# Designing a minibinder against a Fusobacteriaceae alanine acetyltransferase

The target is an alanine acetyltransferase from Fusobacteriaceae.

Target sequence: MIVLETERLYLKMLDESSAKEVTNYYKRNRGFFKKWESYKRDDFFSVEYHERLLSLEKNEIGNGTRLKLWIYLKDNDTLIGFINFGNIIRSSFESSFLGFKLDKEQQKHGYMTEALKKALNYYFSVLKLHRVEVNIMPSNLPSQKLVKKLGFIEEGIARKYLKINGQWEDHIHFTLLREEFLENLK

Starting binder: SLDELVREARARQRANQALNAIAAVAAGELPVSEAREAFRRYREALAEVVDDFSPLEPPEVRSILSRHGPDLARRPGGRPDREGIEELLR

Computed backbone of the complex, before any changes:
Amino acid sequence: MIVLETERLYLKMLDESSAKEVTNYYKRNRGFFKKWESYKRDDFFSVEYHERLLSLEKNEIGNGTRLKLWIYLKDNDTLIGFINFGNIIRSSFESSFLGFKLDKEQQKHGYMTEALKKALNYYFSVLKLHRVEVNIMPSNLPSQKLVKKLGFIEEGIARKYLKINGQWEDHIHFTLLREEFLENLK
Amino acid sequence: SLDELVREARARQRANQALNAIAAVAAGELPVSEAREAFRRYREALAEVVDDFSPLEPPEVRSILSRHGPDLARRPGGRPDREGIEELLR
């Protein structure tokens, strides 16, 4: 289901019927994503796993605890990435955690910047959340540059935050507040 | 195995529901007794995860506890204390 669109992109919520497409997306990017994320077991790359995961995420979206948007090119309806706002906690927190991935062959076209601007506007203006956090490895300079361009502010180092390729890796904590994002739109 | 991955994903969903309840107690929207039960259910959900993707206290819990734990443990008219916070974490 198309939820948002930009000049060049559709941002879609998917269900289990898209599991084969999502599995193929992860398979073709496995080597590229491996640098920046926790280890994925071989079962992760099965269609059945993604059928179940997409169904579970659909429930989380329905309960308001996740916003996950898959990025498609308008020209040919090709899946090229995703934006995930996970662990949305309301009430006294009104915050969540941002993750995003773009297909290795779709880099350097401004697609993720275009998609994140639209997704963050929905997150802050429609869902009315207060804050979002993203954690990025010090060696992941492209992602750091992207979030800084969107107005995220570095808060510090999460020491040995995630295990990546067998090693516990530091991450840089970045945050963005609703008022900061809305001011940057002006 | 596939069953282990699905069980882990479901456990993470239950953990997030528990954290929402804890945040609601911190906001005065739910009674303290529901926070204790939510902490208990959070710990039970984490115990179902058997791999390195589920530390005992993930960063989102620590962030919530550091911001709201003292208020949740605060006695009427008093200051936060260690015993109240430790009780909430049980």

All structures and binding effects described here are computed rather than measured.

## Trial 1: Leu2Glu, Asn16Thr and Leu19Ile

In binder helix 1, Leu2 rests against target Glu48 and Tyr49 and makes a backbone hydrogen bond to Asp43. Binder Asn16 and Leu19 meet target Asn87 and Ile89, respectively. The triple variant is predicted to underperform the running best, here the starting design, and is dropped. No reliable pose emerges. Placing glutamate beside target Glu48 may cause repulsion, but the three effects cannot be separated.

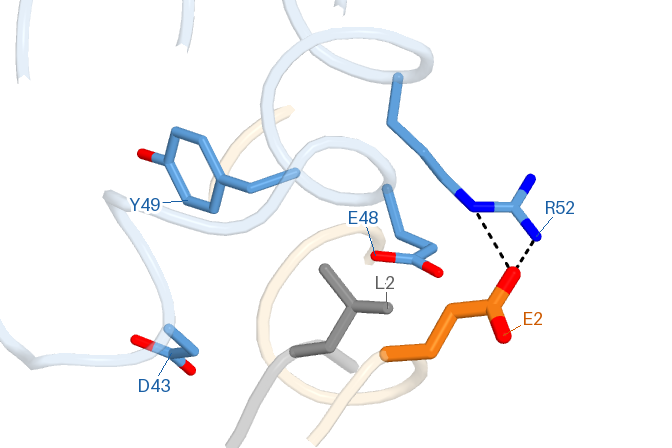
Leu2Glu near target Asp43, Glu48, Tyr49 and Arg52, with the old side chain gray, the new one orange and target residues blue. In every panel, a dashed line is a polar contact in that particular model; some don't hold up in repeat predictions, and the text doesn't count them.

## Trial 2: Val6Asp, Ile22Phe and Ser66Thr

Binder Val6 lies against target Arg52, while Ile22 in helix 1 and Ser66 in helix 3 lack steady contacts. With these replacements, the modelled binder appears to bind more tightly and becomes the running best. Asp6 forms a salt bridge with Arg52, and a shifted pose brings binder Leu5 against target Arg52, Leu53 and Leu56. Phe22 and Thr66 find no steady partners, so charge pairing is a plausible, though unisolated, cause.

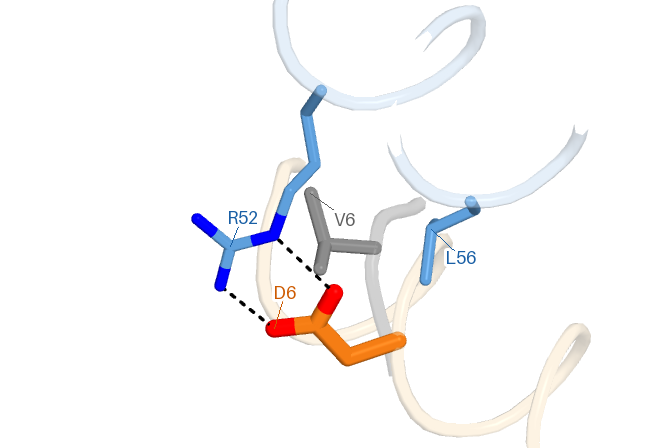
Val6Asp beside target Arg52 and Leu56.

## Trial 3: Ser63Arg

Ser63, in binder helix 3, grazes target Phe97 and Glu133. The variant is predicted to bind more favorably than the running best and is kept. Arg63 holds no steady contact here, but binder Asn16 gains a hydrogen bond to target Asn87, and binder Asn20 gains one to the backbone of target Ile88. Attraction to the acidic Glu133 may help, although these contacts do not establish it.

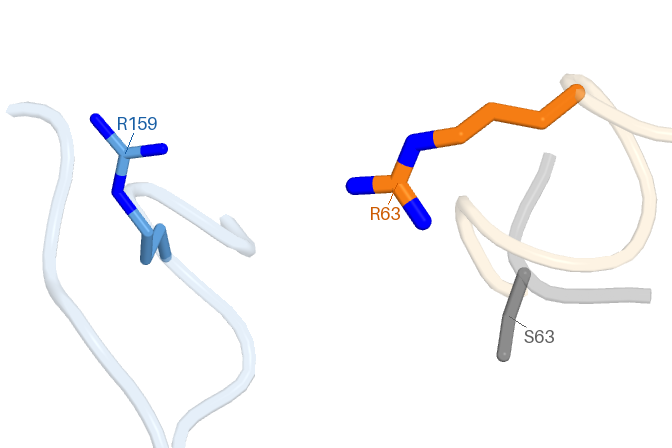
Ser63Arg near target Arg159, with the old binder laid onto the new pose.

## Trial 4: Ile64Val

Binder Ile64, in helix 3, touches target Phe93 in the starting design but has no steady partner at this stage. The variant looks like a far worse binder in the prediction, so isoleucine stays. Val64 only brushes Phe93, both newly gained hydrogen bonds disappear, and binder Arg12 leaves target Glu60. The shorter side chain may seat the helices less well.

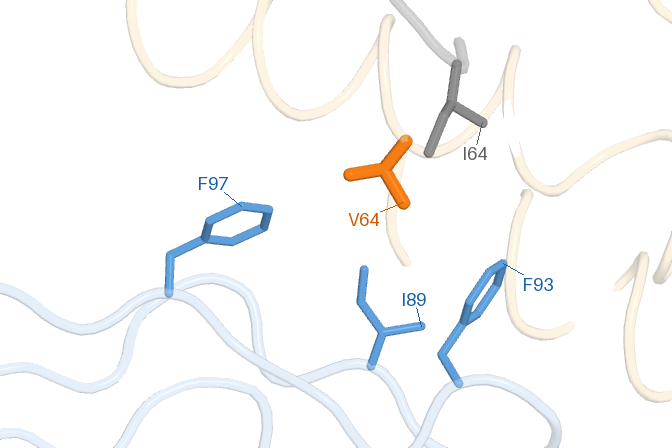
Ile64Val with target Ile89, Phe93 and Phe97.

## Trial 5: Gln13Arg, Ala26Thr and Ala35Leu

Binder Ala26 skims target Ser92; Gln13 in helix 1 and Ala35 in helix 2 have no persistent contacts. The variant probably binds far worse, by the prediction, and is discarded. Thr26 lightly touches target Ser92 and Phe93, while Arg13 and Leu35 remain unengaged. The pose shifts, and binder Asn16 trades its bond to target Asn87 for the Ile88 backbone, which binder Asn20 releases. No single replacement can be blamed.

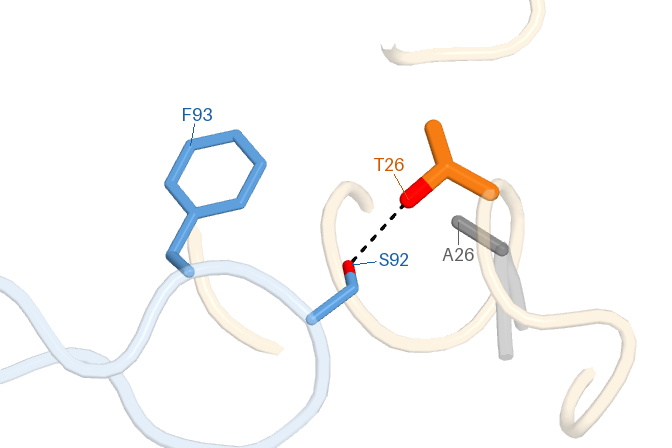
Ala26Thr beside target Ser92 and Phe93.

## Trial 6: Leu56Phe and Pro76Tyr

Neither binder Leu56, in a loop, nor Pro76, in helix 3, steadily touches the target. The computed binding outlook is positive, and both replacements carry forward. Neither new ring engages the target, suggesting an indirect effect. Elsewhere, binder Phe22 settles against target Phe93, and binder Asn16 takes over from Asn20 in bonding to the backbone of target Ile88.

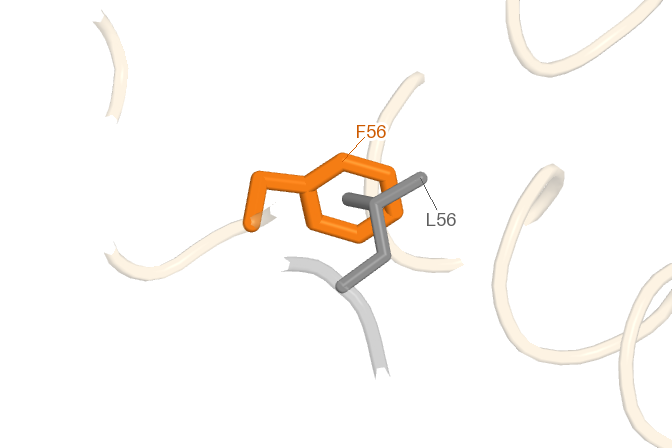
Leu56Phe, with no target residue close enough to draw.

## Trial 7: Glu8Met and Glu29Val

Binder Glu8, in helix 1, grazes target Tyr49, and the binder's loop residue Glu29 hydrogen-bonds to target Ser91. The variant is predicted to fall far short of the running best and is dropped. Its placement is uncertain. Valine's side chain cannot accept a hydrogen bond, which may matter, though Glu8Met could also contribute.

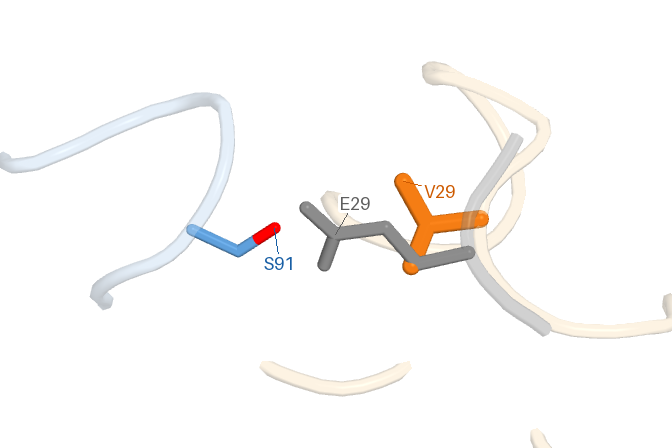
Glu29Val near target Ser91, with the variant laid onto the earlier design's pose.

## Trial 8: Leu89Val

Binder Leu89, in helix 4, has no steady target contact. With valine, the modelled binder appears to bind far less tightly, so leucine stays. Val89 is equally remote, yet binder Arg62 loses its hydrogen bond to the backbone of target Tyr161, and binder Arg67 stops packing against target Arg131. Valine suits helices less well than leucine and may disturb the supporting fold.

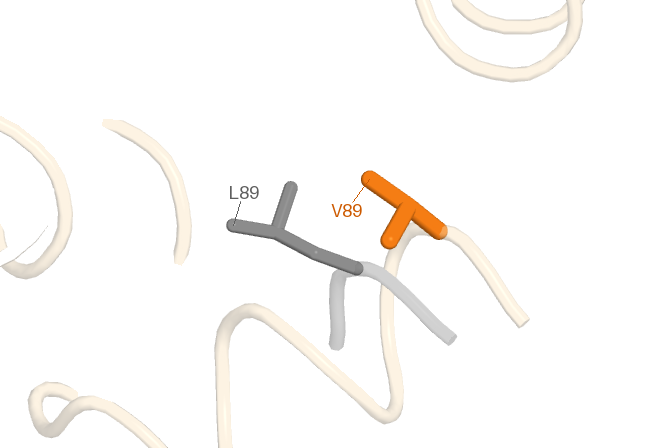
Leu89Val, with no target residue within drawing range.

## Trial 9: Asn20Asp, Phe53Pro and Glu57Ala

Binder Asn20 rests on target Ile89 and hydrogen-bonds to the Arg90 backbone. The binder's loop residues Phe53 and Glu57 lack steady contacts. The variant is computed to bind far less favorably and is set aside. It has no dependable pose. Aspartate lacks asparagine's hydrogen-bond donor, a possible cause that cannot be separated here from the loop changes.

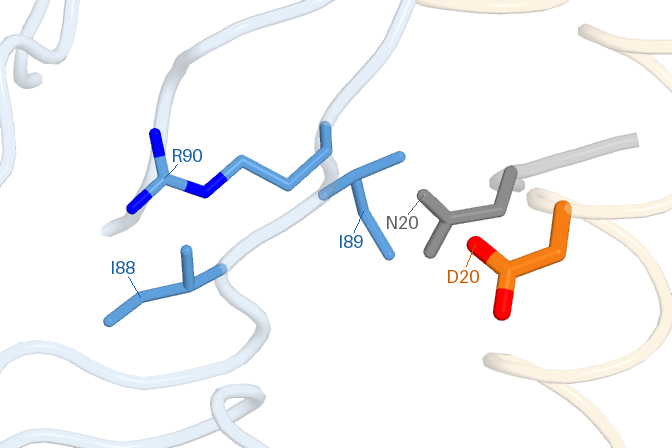
Asn20Asp with target Ile88, Ile89 and Arg90.

## Trial 10: Leu19Phe and Ser54Lys

Binder Leu19 sits against target Ile89, while Ser54, in a binder loop, brushes target Ser38 and Tyr39. The variant looks like a much poorer binder in the model and is dropped. Phe19 still meets Ile89, and Lys54 has no steady partner. Binder Asn16, Arg62 and Arg63 lose interactions with target Asn87, Tyr161 and Phe97, respectively. The bulkier ring may unsettle the fit, though Lys54 could share responsibility.

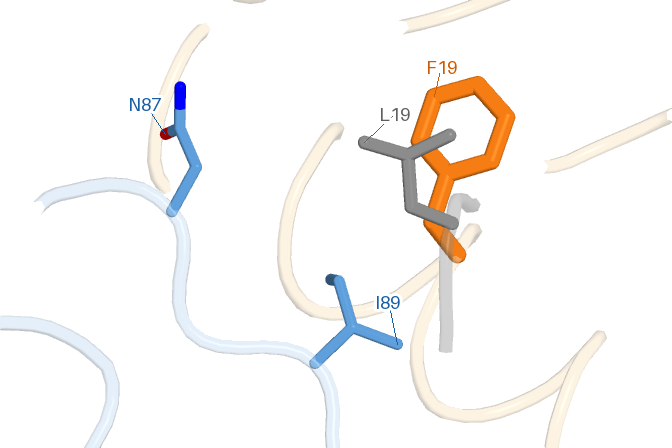
Leu19Phe beside target Asn87 and Ile89.

## Trial 11: Ser1Phe, Arg12His and Ala26Ser

Binder Ser1 bonds through its backbone to target Asp43, binder Arg12 forms a salt bridge with target Glu60, and binder Ala26 contacts target Phe93. The variant is expected to bind far worse and is not kept. Phe1 lies against target Asp43 and Tyr49, His12 hydrogen-bonds to target Glu60 and Arg66, and Ser26 merely skims target Ser92. The pose shifts and contacts with target Tyr161 are lost. The new interactions apparently fail to offset those surrendered.

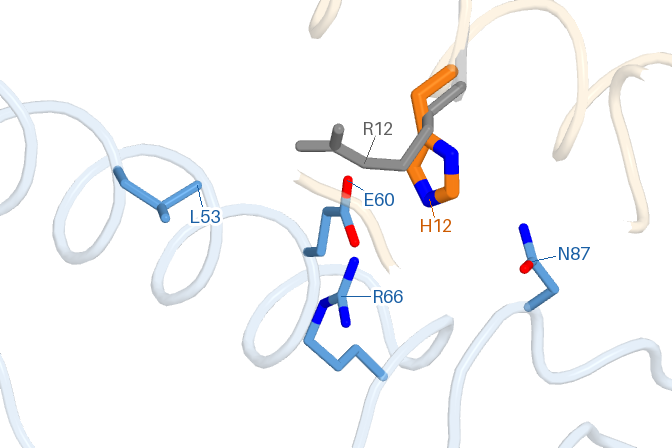
Arg12His with target Leu53, Glu60, Arg66 and Asn87.

## Trial 12: Leu19Trp

Binder Leu19, the partner of target Ile89, now changes alone. The computed binding outlook is strongly negative, and leucine stays. No reliable pose is found. Together with the isoleucine and phenylalanine variants, which carry other replacements, this suggests that the site favors leucine's size and shape over hydrophobicity alone.

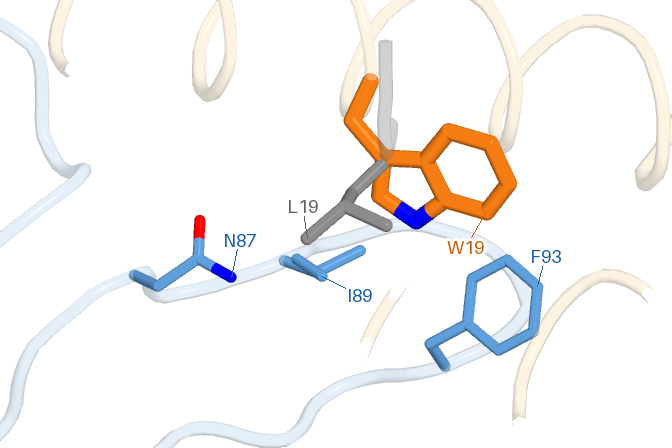
Leu19Trp with target Asn87, Ile89 and Phe93.

## Trial 13: Gln13Arg, Ala26Thr and Phe53Pro

Binder Ala26 touches target Phe93; binder Gln13 and Phe53 have no steady contacts. The variant is predicted to outperform the running best and replaces it. Thr26 keeps the Phe93 contact, while Arg13 and Pro53 stay unengaged. Binder Glu60 gains a hydrogen bond to target Asn87, and binder Arg62 loses its bond to target Tyr161. These contacts do not clearly explain the gain.

All three replacements also occur in trial 5 or 9. Those setbacks may therefore stem from the accompanying replacements or from the different sequence context.

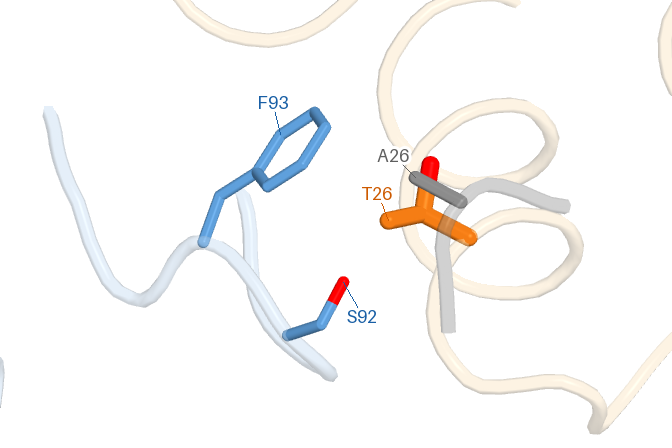
Ala26Thr with target Ser92 and Phe93.

## Trial 14: Asn20Tyr

Binder Asn20 still contacts target Ile89 and the Arg90 backbone. With tyrosine, the modelled binder appears to bind far less tightly, so asparagine stays. The variant cannot be placed reliably. A compact, neutral amide probably suits this target loop, consistent with the aspartate variant in trial 9.

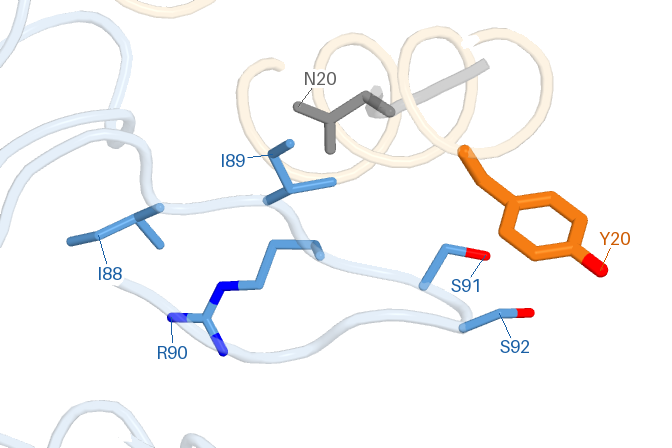
Asn20Tyr beside target Ile88, Ile89, Arg90, Ser91 and Ser92.

## Trial 15: Ala27Val and Arg67Glu

Binder Ala27, in helix 1, grazes target Ser91 and Ser92. Binder Arg67, in helix 3, forms a salt bridge with target Glu155 while lying against the like-charged Arg131. The variant is predicted to bind less favorably than the running best and is dropped. Val27 contacts Ser92, and Glu67 pairs with Arg131 but approaches target Glu133 and gives up Glu155. Binder Thr26 also loses target Phe93. Charge reversal may simply exchange one repulsion for another, although its effect is not isolated.

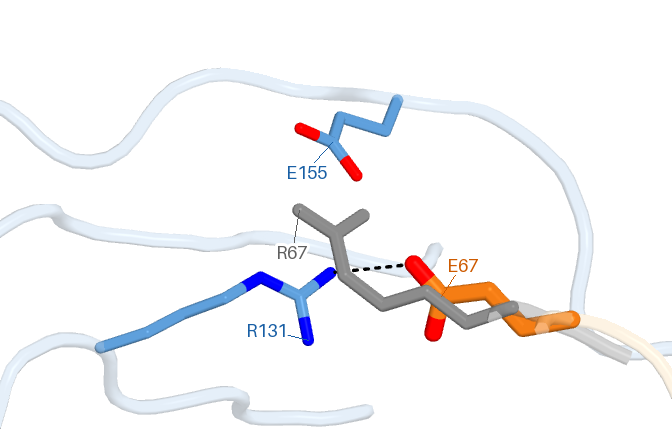
Arg67Glu near target Arg131 and Glu155.

## What the target wants from a binder

The overall best design comes from trial 13 and is predicted to bind far better than the start, with a confidently modelled interface. It carries Val6Asp, Gln13Arg, Ile22Phe, Ala26Thr, Phe53Pro, Leu56Phe, Ser63Arg, Ser66Thr and Pro76Tyr.

Final binder: SLDELDREARARRRANQALNAFAAVTAGELPVSEAREAFRRYREALAEVVDDPSPFEPPEVRRILTRHGPDLARRYGGRPDREGIEELLR

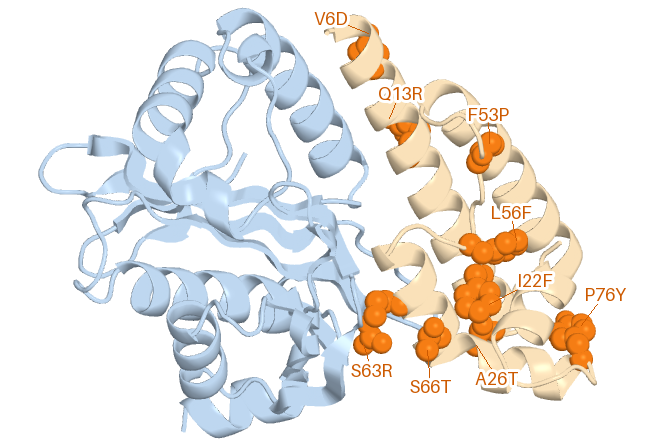
The final complex, with the target pale blue, the binder pale orange and side chains that differ from the start as orange spheres.

Early in helix 1, the predictions favor hydrophobic packing flanked by complementary charges. Binder Leu5 rests on target Tyr49, Arg52, Leu53 and Leu56, while binder Glu4, Asp6 and Arg12 pair with target Arg41, Arg52 and Glu60, respectively.

Against the target loop from Asn87 to Phe93, they favor hydrogen-bonding side chains at binder Asn16, Asn20 and Glu29, with closely fitted nonpolar contacts alongside. Binder Leu19 and Ile64 cover target Ile89, and binder Phe22, Ala23, Thr26, Ile64 and His68 surround target Phe93.

On helix 3, the predictions favor long, positive side chains. In the final model, binder Arg63 pairs with target Glu133 and Glu155, and binder Arg67 also reaches Glu155.

The clearest predicted changes to avoid are tryptophan at binder position 19, tyrosine at 20, and valine at 64 or 89. Removing Glu29, replacing Arg12 or reversing the charge of Arg67 also looks unfavorable, though each is tested only alongside other replacements.